# Reading a nanobody interface on a Brevibacillus SH3 protein

The starting design is a 121-residue nanobody that meets its target, an SH3 domain-containing protein from Brevibacillus, with all three CDR loops. Structures and changes in binding described here are predictions, not measurements.

Target sequence: MSNPIQGTVIKRHVTSYPTPIVCNAGDILQIIKEDEQWTGWVWCRNESGLEGWVPKRYLQVNGNLGTVQHEYNSYELTVHIGEDVTITCEESGWFLCINADNQVGWVPCECIQINT

Starting nanobody: QVQLQESGGGLVQAGGSLRLSCAASGRTSSILVMGWFRQAPGTEREFVAAIYLSSDITYYADSVKGRFTISIDKAKNTVYLQMNSLKPEDTAVYYCAAITKPSPGGDYDYWGQGTQVTVSS

Structure prediction before any mutation:
């Protein structure tokens, strides 16, 4: 995206319990499951045994292993109706957003109305 | 597509024990994580414990470590919360929850209706 995408929060989102997985470029993850409905995400396990969803396009896949291609942080952003956000990318129903306080995190696409 | 039903709540004296059960039904093959949350009046819902079904790895809130144990009977699709050394501050409605679909932070997308646990002093 050459131009920033702006959005307004139209539905409240509060994380139910964030168990974020943080991955660095070069990390090797074990791919445990690929969901047939949600083909853009894979359920992975890191070396410490922590499991979580990782966007498939963030991985270079070799069999049941994925090499992380760039930093990934699964942190979700709490948002309230009427807030303005900048959308930086989209993965399978989630926007990576920046709020007015420069906090970065994932928000469900259904919570955001893109400003046109 | 997933239903969760809690049972086993009740009134118990401080220092006592209680075991909660959560039976999962419906499309249970999609479940990746099962967990327990609790909510006392006037507070936000808080995480208690979770178990990853693929690895059997467990996680606990600091406030319950060493006192509570989460376990699963995969054949029955039932998760348990063994609650020992109960304190009055453990009084809450306890909710069973499951993760079945992608979310970056691991959002729980199915919830039970809750079971009341009351710990008297």
């Amino acid at each position: 995206m050459s131009n920033p995408i702006q959005g307004t929060v139209i539905k409240r989102h509060v994380t139910s319990y964030p168990t974020p997985i943080v991955c660095n470029a070069g990390d090797i993850l074990q791919i445990i499951k690929e969901d047939e409905q949600w083909t853009g995400w894979v359920w992975c396990r890191n070396e410490s045994g922590l499991e979580g969803w990782v966007p498939k396009r963030y991985l270079q896949v070799n069999g049941n292993l994925g090499t992380v291609q760039h930093e990934y942080n699964s942190y979700e952003l709490t948002v309230h109706i009427g807030e303005d956000v900048t959308i930086t990318c989209e993965e399978s129903g989630w926007f990576l957003c920046i709020n007015a306080d420069n906090q970065v995190g994932w928000v469900p696409c259904e919570c955001i109305q893109i400003n046109t | 597509q997933v239903q969760l039903q809690e049972s086993g709540g009740g009134l118990v004296q401080a220092g006592g024990s209680l075991r909660l059960s959560c039976a999962a039904s419906g499309r249970t093959s999609s479940i990746l994580v099962m967990g327990w949350f609790r909510q006392a009046p006037g507070t936000e819902r808080e995480f208690v414990a979770a178990i990853y079904l693929s690895s059997d790895i467990t996680y606990y809130a600091d406030s319950v470590k060493g006192r509570f144990t989460i376990s699963i009977d995969k054949a029955k699709n039932t998760v348990y919360l063994q609650m020992n050394s109960l304190k009055p501050e453990d009084t809450a409605v306890y909710y069973c929850a499951a993760i079945t679909k992608p979310s970056p932070g691991g959002d729980y997308d199915y919830w039970g209706q809750g079971t009341q646990v009351t710990v008297s002093s």

Residues are numbered sequentially along each chain, not by an antibody scheme. In CDR1, L32 and V33 lean on the target's W43. In CDR2, Y52, S54 and S55 gather around the target's E51. CDR3 lays K101 through P104 across a patch of target tryptophans: W38, W41, W53, W94 and W106. Each candidate is compared with the baseline, the best design up to that point.

## 1. G106I

Binder G106, in CDR3, only grazes the target's Y17 and E76. What happens when it becomes isoleucine?

Predicted affinity is much higher, and G106I enters the baseline. I106 rests against the target's S16, P18 and P20, and its backbone hydrogen-bonds to E76. A branched hydrocarbon probably covers these proline rings as glycine cannot. The pose also adjusts, bringing binder A50 and Y52 onto target P18, and framework E44 into a salt bridge with target R12.

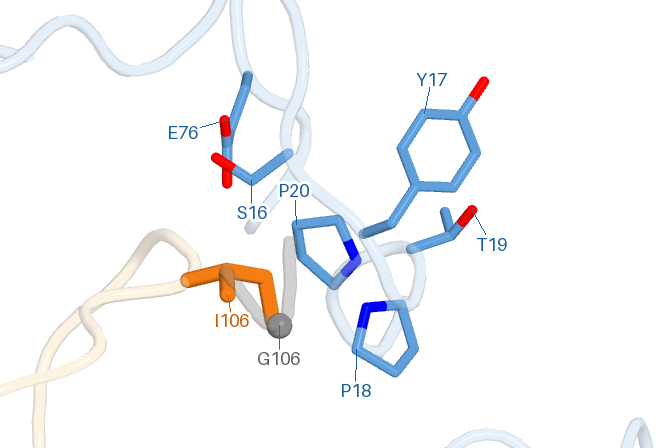
G106I beside target S16, P18, P20 and E76, with the old side chain gray, the new one orange and target residues blue. Each close-up shows one of several predicted models, with close polar atoms joined by dashes; some don't hold up in repeat predictions, and the text doesn't count them.

## 2. S55L

Binder S55, in CDR2, hydrogen-bonds to the target's E51. How does leucine fare there?

The candidate scores far below the baseline. L55 merely brushes target R45, so the substitution appears to give up a hydrogen bond without burying anything in return.

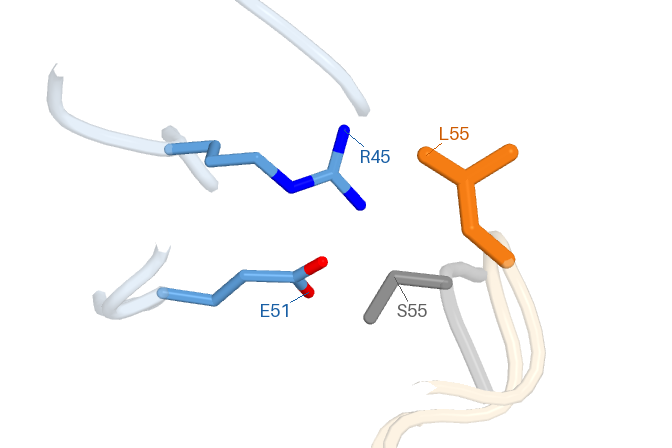
S55L with target R45 and E51.

## 3. A50M

Binder A50, in CDR2, touches the target's P18. What does a longer methionine do?

The predicted effect is about neutral, and alanine stays. M50 finds no lasting contact, while binder Y52 and Y59 leave target P18 and touch L50. These losses and gains may roughly cancel.

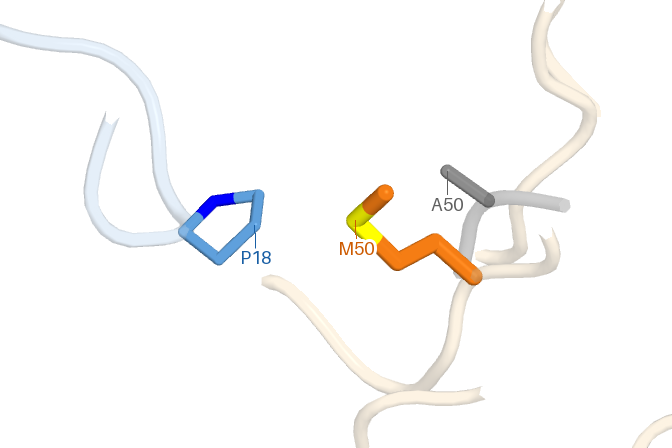
A50M with target P18.

## 4. S103G

Binder S103, in CDR3, lightly touches the target's W41, W53, Y72, S92 and W94. What follows from changing it to glycine?

By the model, the candidate is far less likely to bind, and it cannot be placed reliably on the target. Such light contacts hardly explain this; glycine may loosen the loop between its two prolines.

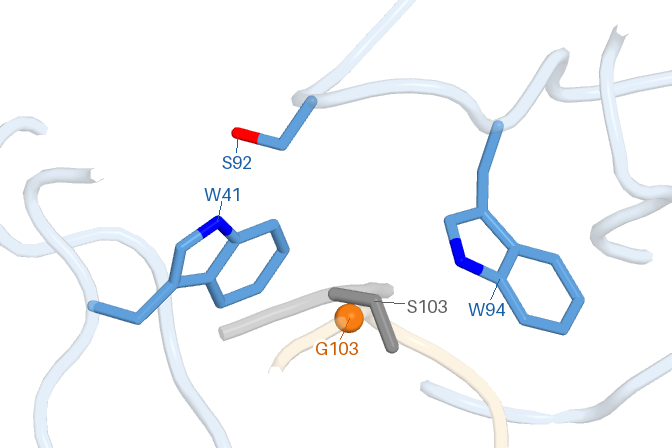
S103G with target W41, S92 and W94.

## 5. S54R

Binder S54, in CDR2, also hydrogen-bonds to the target's E51. How does arginine compare?

The substitution is expected to reduce affinity sharply. R54 misses the glutamate and lies against target I32 and K33, bringing two positive charges together. Binder I106 also slips off target P18 and P20. Repulsion and the lost bond probably both contribute.

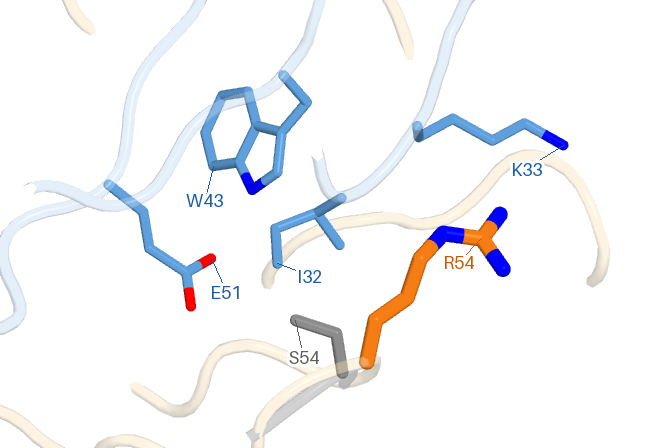
S54R with target I32, K33 and E51.

## 6. Y52W

Binder Y52, in CDR2, lies against the target's P18, W43 and E51 and hydrogen-bonds to the E51 backbone. What about tryptophan?

Predicted affinity is much lower, and no dependable binding geometry emerges. The larger ring system, which has no hydroxyl, may not fit the space that tyrosine fills.

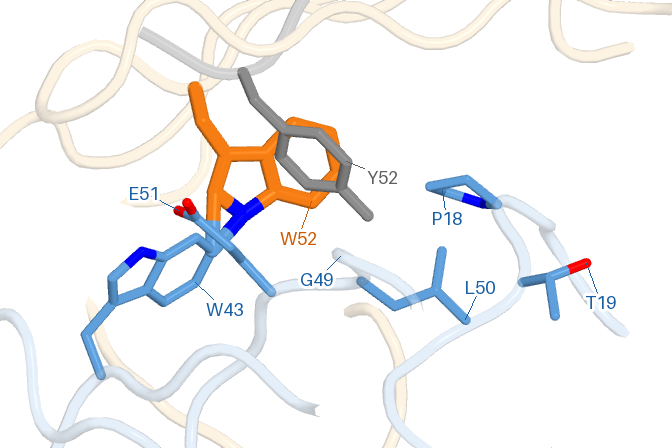
Y52W with target P18, W43 and E51.

## 7. L32N

Binder L32, in CDR1, rests on the target's W43 and W53. What does polar asparagine make of this spot?

It scores above the baseline, and L32N is carried forward. N32 keeps the contact with W43 and hydrogen-bonds to target K33. Elsewhere, binder R27 forms a salt bridge with target D35, while binder T100 and S103 gain hydrogen bonds to target W53 and W94, respectively. An amide plausibly suits this border between an aromatic ring and a charged side chain.

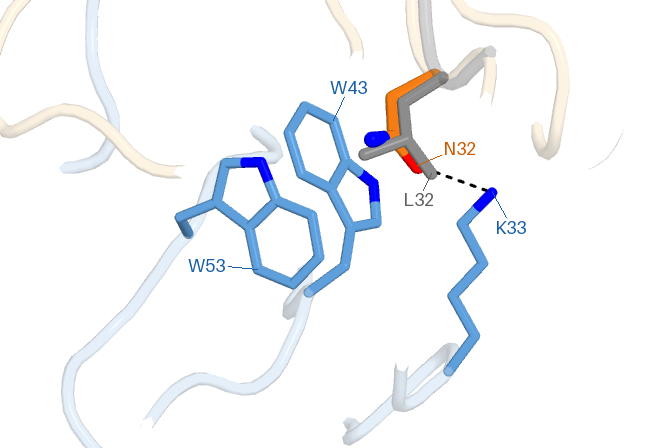
L32N with target K33, W43 and W53.

## 8. N32L and K101E

Binder N32 bonds to the target's K33 and touches W43. Binder K101, in CDR3, lies along target W38 and bonds through its backbone to W53. What if leucine returns at 32 while 101 becomes glutamate?

The predicted effect is strongly negative, and the placement becomes uncertain. Since the previous baseline accommodated leucine, suspicion falls mainly on K101E. A tryptophan face generally favors lysine's long, positively charged chain over a carboxylate.

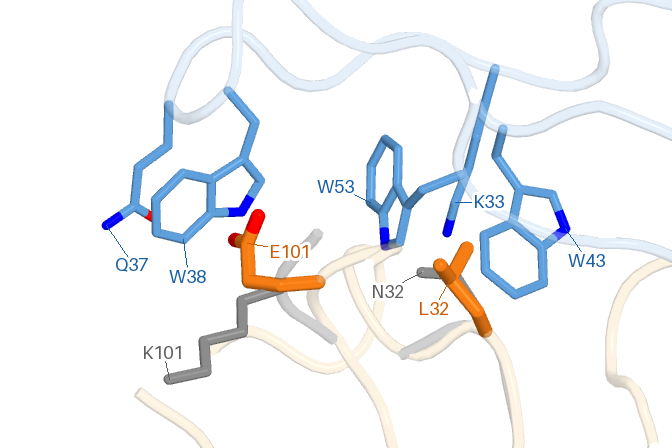
N32L and K101E laid onto the earlier design's pose, with target K33, W38, W43 and W53.

## 9. Y52G

Binder Y52 still spans the target's P18, W43 and E51. What happens with glycine in its place?

The candidate scores far below the baseline. G52 makes no persistent contact, and binder S55 loses its hydrogen bond to target E51. The ring seems both to cover the target and to help position its neighbors.

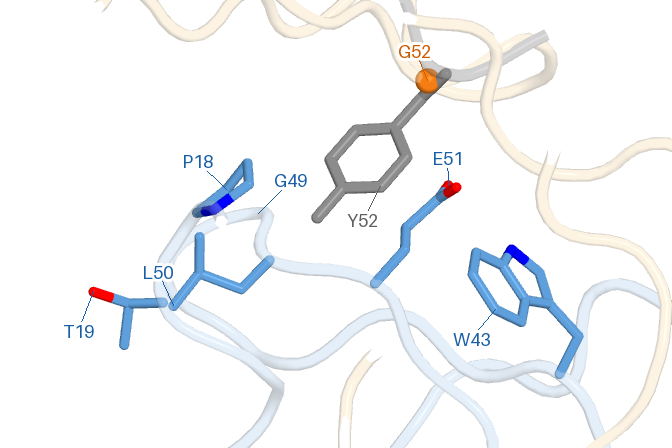
Y52G with target P18, W43 and E51.

## 10. Y59E

Binder Y59, in CDR2, touches the target's P18. How does glutamate do here?

Predicted affinity is essentially unchanged, so the baseline stands. E59 touches target P18 and T19 and hydrogen-bonds to both the side chain and backbone of T19. The cost of stripping water from a carboxylate may offset those bonds, as may binder I106 losing its contact with P18.

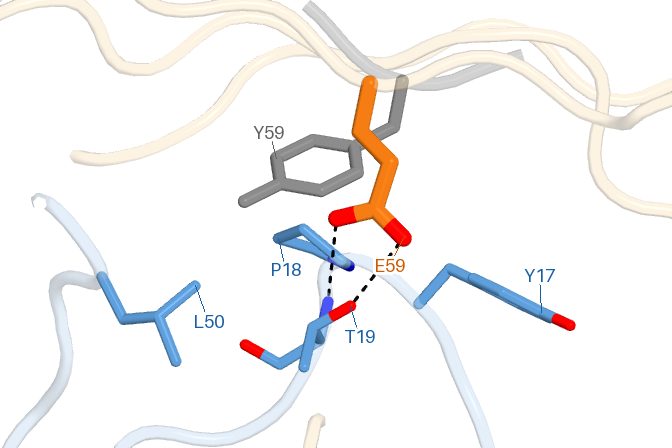
Y59E with target P18 and T19.

## 11. P104N

Binder P104, in CDR3, nestles against the target's E91, W94 and W106. What does asparagine change?

The model makes this candidate much less likely to bind. N104 hydrogen-bonds to target Y72 and E91 and still touches W106, but loses W94. The new bonds apparently cannot replace a rigid, nonpolar ring seated between tryptophans.

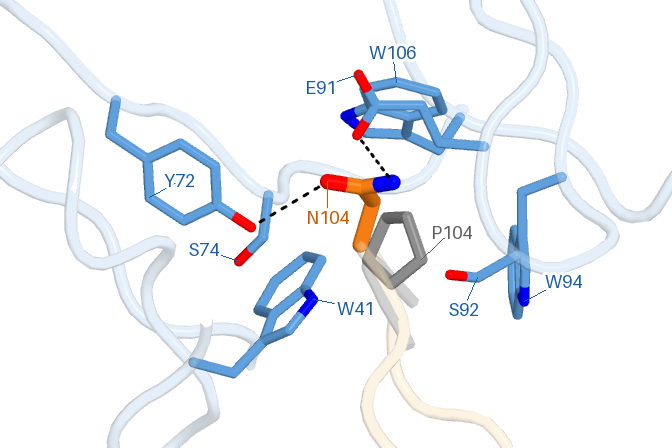
P104N with target Y72, E91, W94 and W106.

## 12. Y52H

With binder Y52 resting on the target's P18, W43 and E51, how does histidine's smaller ring compare?

Y52H is expected to reduce affinity greatly. H52 keeps W43 and hydrogen-bonds to E51, but no longer reaches P18. The CDR3 hydrogen bonds from binder T100 and S103 disappear too. Taken with tryptophan and glycine, this suggests a site closely matched to tyrosine's size and shape.

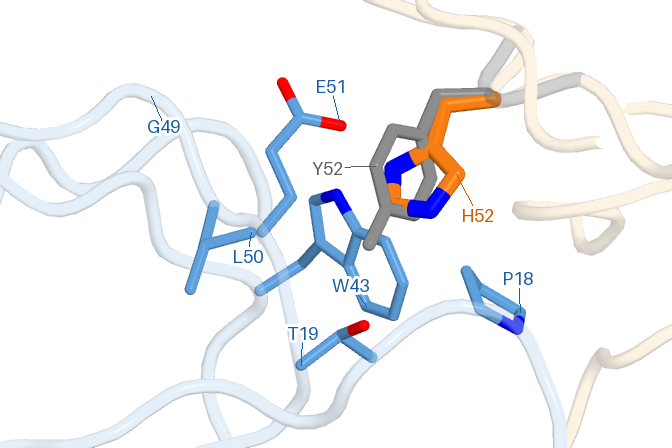
Y52H with target P18, W43 and E51.

## 13. Y59E and D107E

Binder Y59 touches the target's P18, while binder D107, in CDR3, just skims target W94. What if both become glutamate?

Predicted affinity is higher, and both substitutions join the baseline. E59 again bonds to target T19, and E107 now hydrogen-bonds to W94, probably thanks to its extra methylene. Because Y59E alone was neutral, the gain points to D107E, either by itself or in concert with E59.

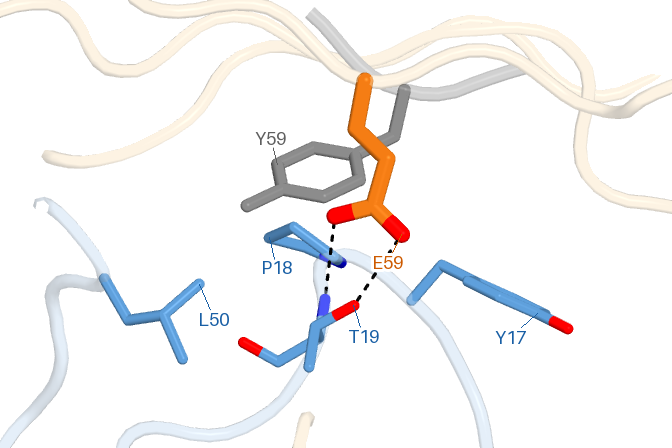
Y59E with target P18 and T19.

## 14. P102D

Binder P102, in CDR3, sits among the target's W38, W41 and W53. What is the effect of aspartate?

The candidate scores far below the baseline, with no trustworthy placement on the target. A charge is probably costly in this aromatic pocket, and the loop also loses proline's stiffness.

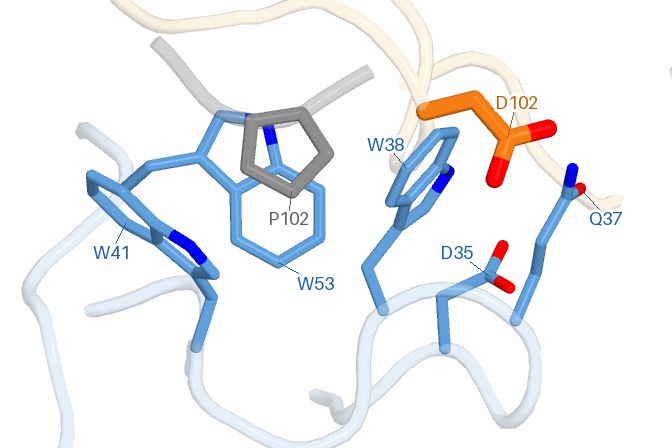
P102D laid onto the earlier design's pose, with target W38, W41 and W53.

## 15. S55D

Binder S55 hydrogen-bonds to the target's E51, with target R45 nearby. How does aspartate fare?

The predicted effect is strongly negative. D55 makes a salt bridge with R45 but sits close to the like-charged E51, and binder Y52 loses its bond to the E51 backbone. Neither leucine nor aspartate can donate serine's side-chain hydrogen bond, which may explain both results.

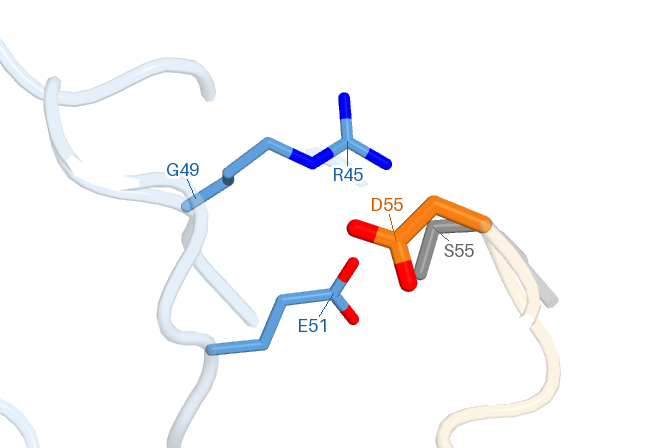
S55D with target R45 and E51.

## 16. P104A and Y108K

Binder P104 contacts the target's W41, E91, W94 and W106. Binder Y108, also in CDR3, lies against target Y17 and bonds to its backbone. What happens with alanine at 104 and lysine at 108?

By the model, binding is far less likely, and the arrangement of the complex is left unresolved. Each substitution removes a ring from an aromatic partner. The P104N result makes the lost proline a plausible cause, but the two effects cannot be separated.

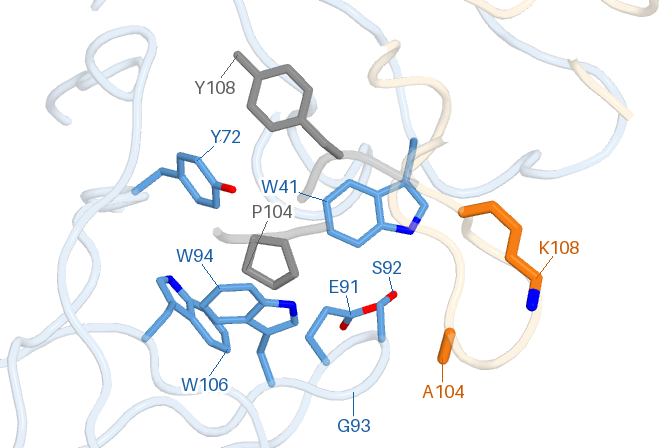
P104A and Y108K laid onto the earlier design's pose, with target W41, E91, W94 and W106.

## 17. P102H

Binder P102 occupies the pocket formed by the target's W38, W41 and W53. What does histidine do there?

Predicted affinity is much lower, and the nanobody finds no convincing position. Aspartate and histidine differ widely yet share this outcome, suggesting that proline's compact ring and constrained backbone are what matter.

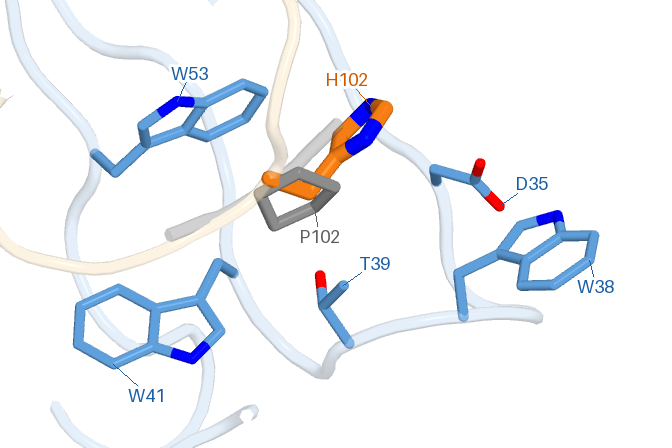
P102H with target W38, W41 and W53.

## 18. N32Y and I106Y

Binder N32 bonds to the target's K33 and touches W43. Binder I106 rests on target S16 and P20, with its backbone bonded to E76. How do tyrosines at both positions compare?

The pair scores below the baseline and is not kept. Y32 lies against target K33, W43 and W53. Y106 touches target Y17, P18, P20 and S74 and adds hydrogen bonds to the backbones of I21 and E51. However, the hydrogen bond from position 32 is gone, as is the salt bridge between binder R27 and target D35. The extra bulk may disturb the surrounding fit, though neither substitution can be singled out.

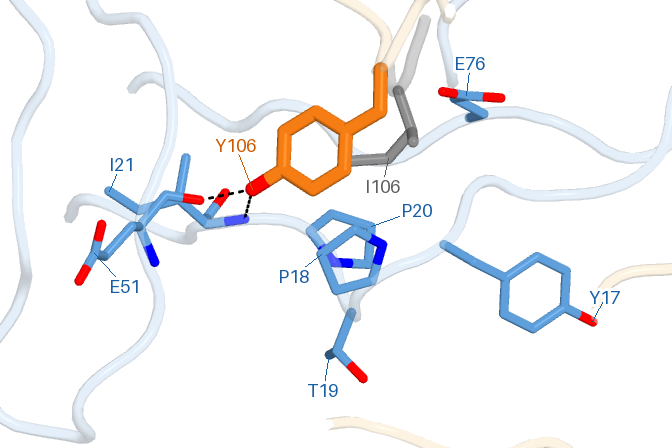
I106Y with target Y17, P18, P20, I21 and E51.

## What the predictions favor

The best design is candidate 13, carrying L32N, Y59E, G106I and D107E. It scores far above the starting nanobody, and its interface is predicted with confidence.

Final nanobody: QVQLQESGGGLVQAGGSLRLSCAASGRTSSINVMGWFRQAPGTEREFVAAIYLSSDITEYADSVKGRFTISIDKAKNTVYLQMNSLKPEDTAVYYCAAITKPSPGIEYDYWGQGTQVTVSS

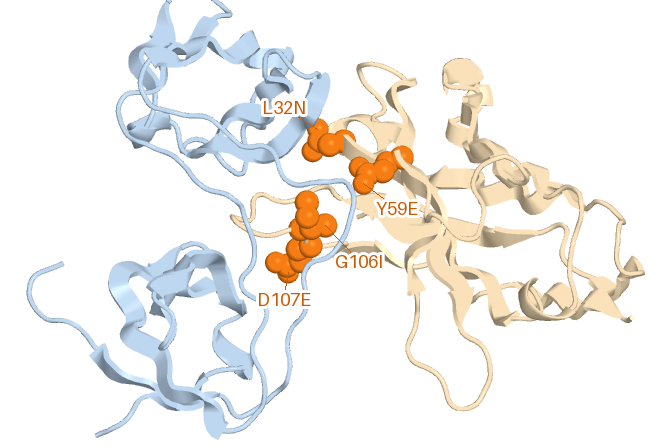
The final complex, with the target pale blue, the binder pale orange and side chains that differ from the start as orange spheres.

On the target's tryptophan patch, the predictions favor an intact CDR3 core: binder K101 along target W38, prolines at binder 102 and 104 against the aromatic rings, and serine between them. They also favor a branched hydrophobic residue at binder 106, beside the target's proline-containing loop.

Around the target's E51, the preference is for tyrosine at binder 52 and small, neutral hydrogen-bond donors at 54 and 55. At the edges, polar side chains suit: asparagine at binder 32 for target K33, and glutamate at binder 107 for target W94, a change tested only alongside E59. Binder positions 50 and 59 appear more forgiving.

The things to avoid are replacing either proline, putting glycine at binder 103, resizing the ring at binder 52, and placing like charges beside target K33 or E51. New contacts do not by themselves raise predicted affinity, especially when they displace ones that already fit.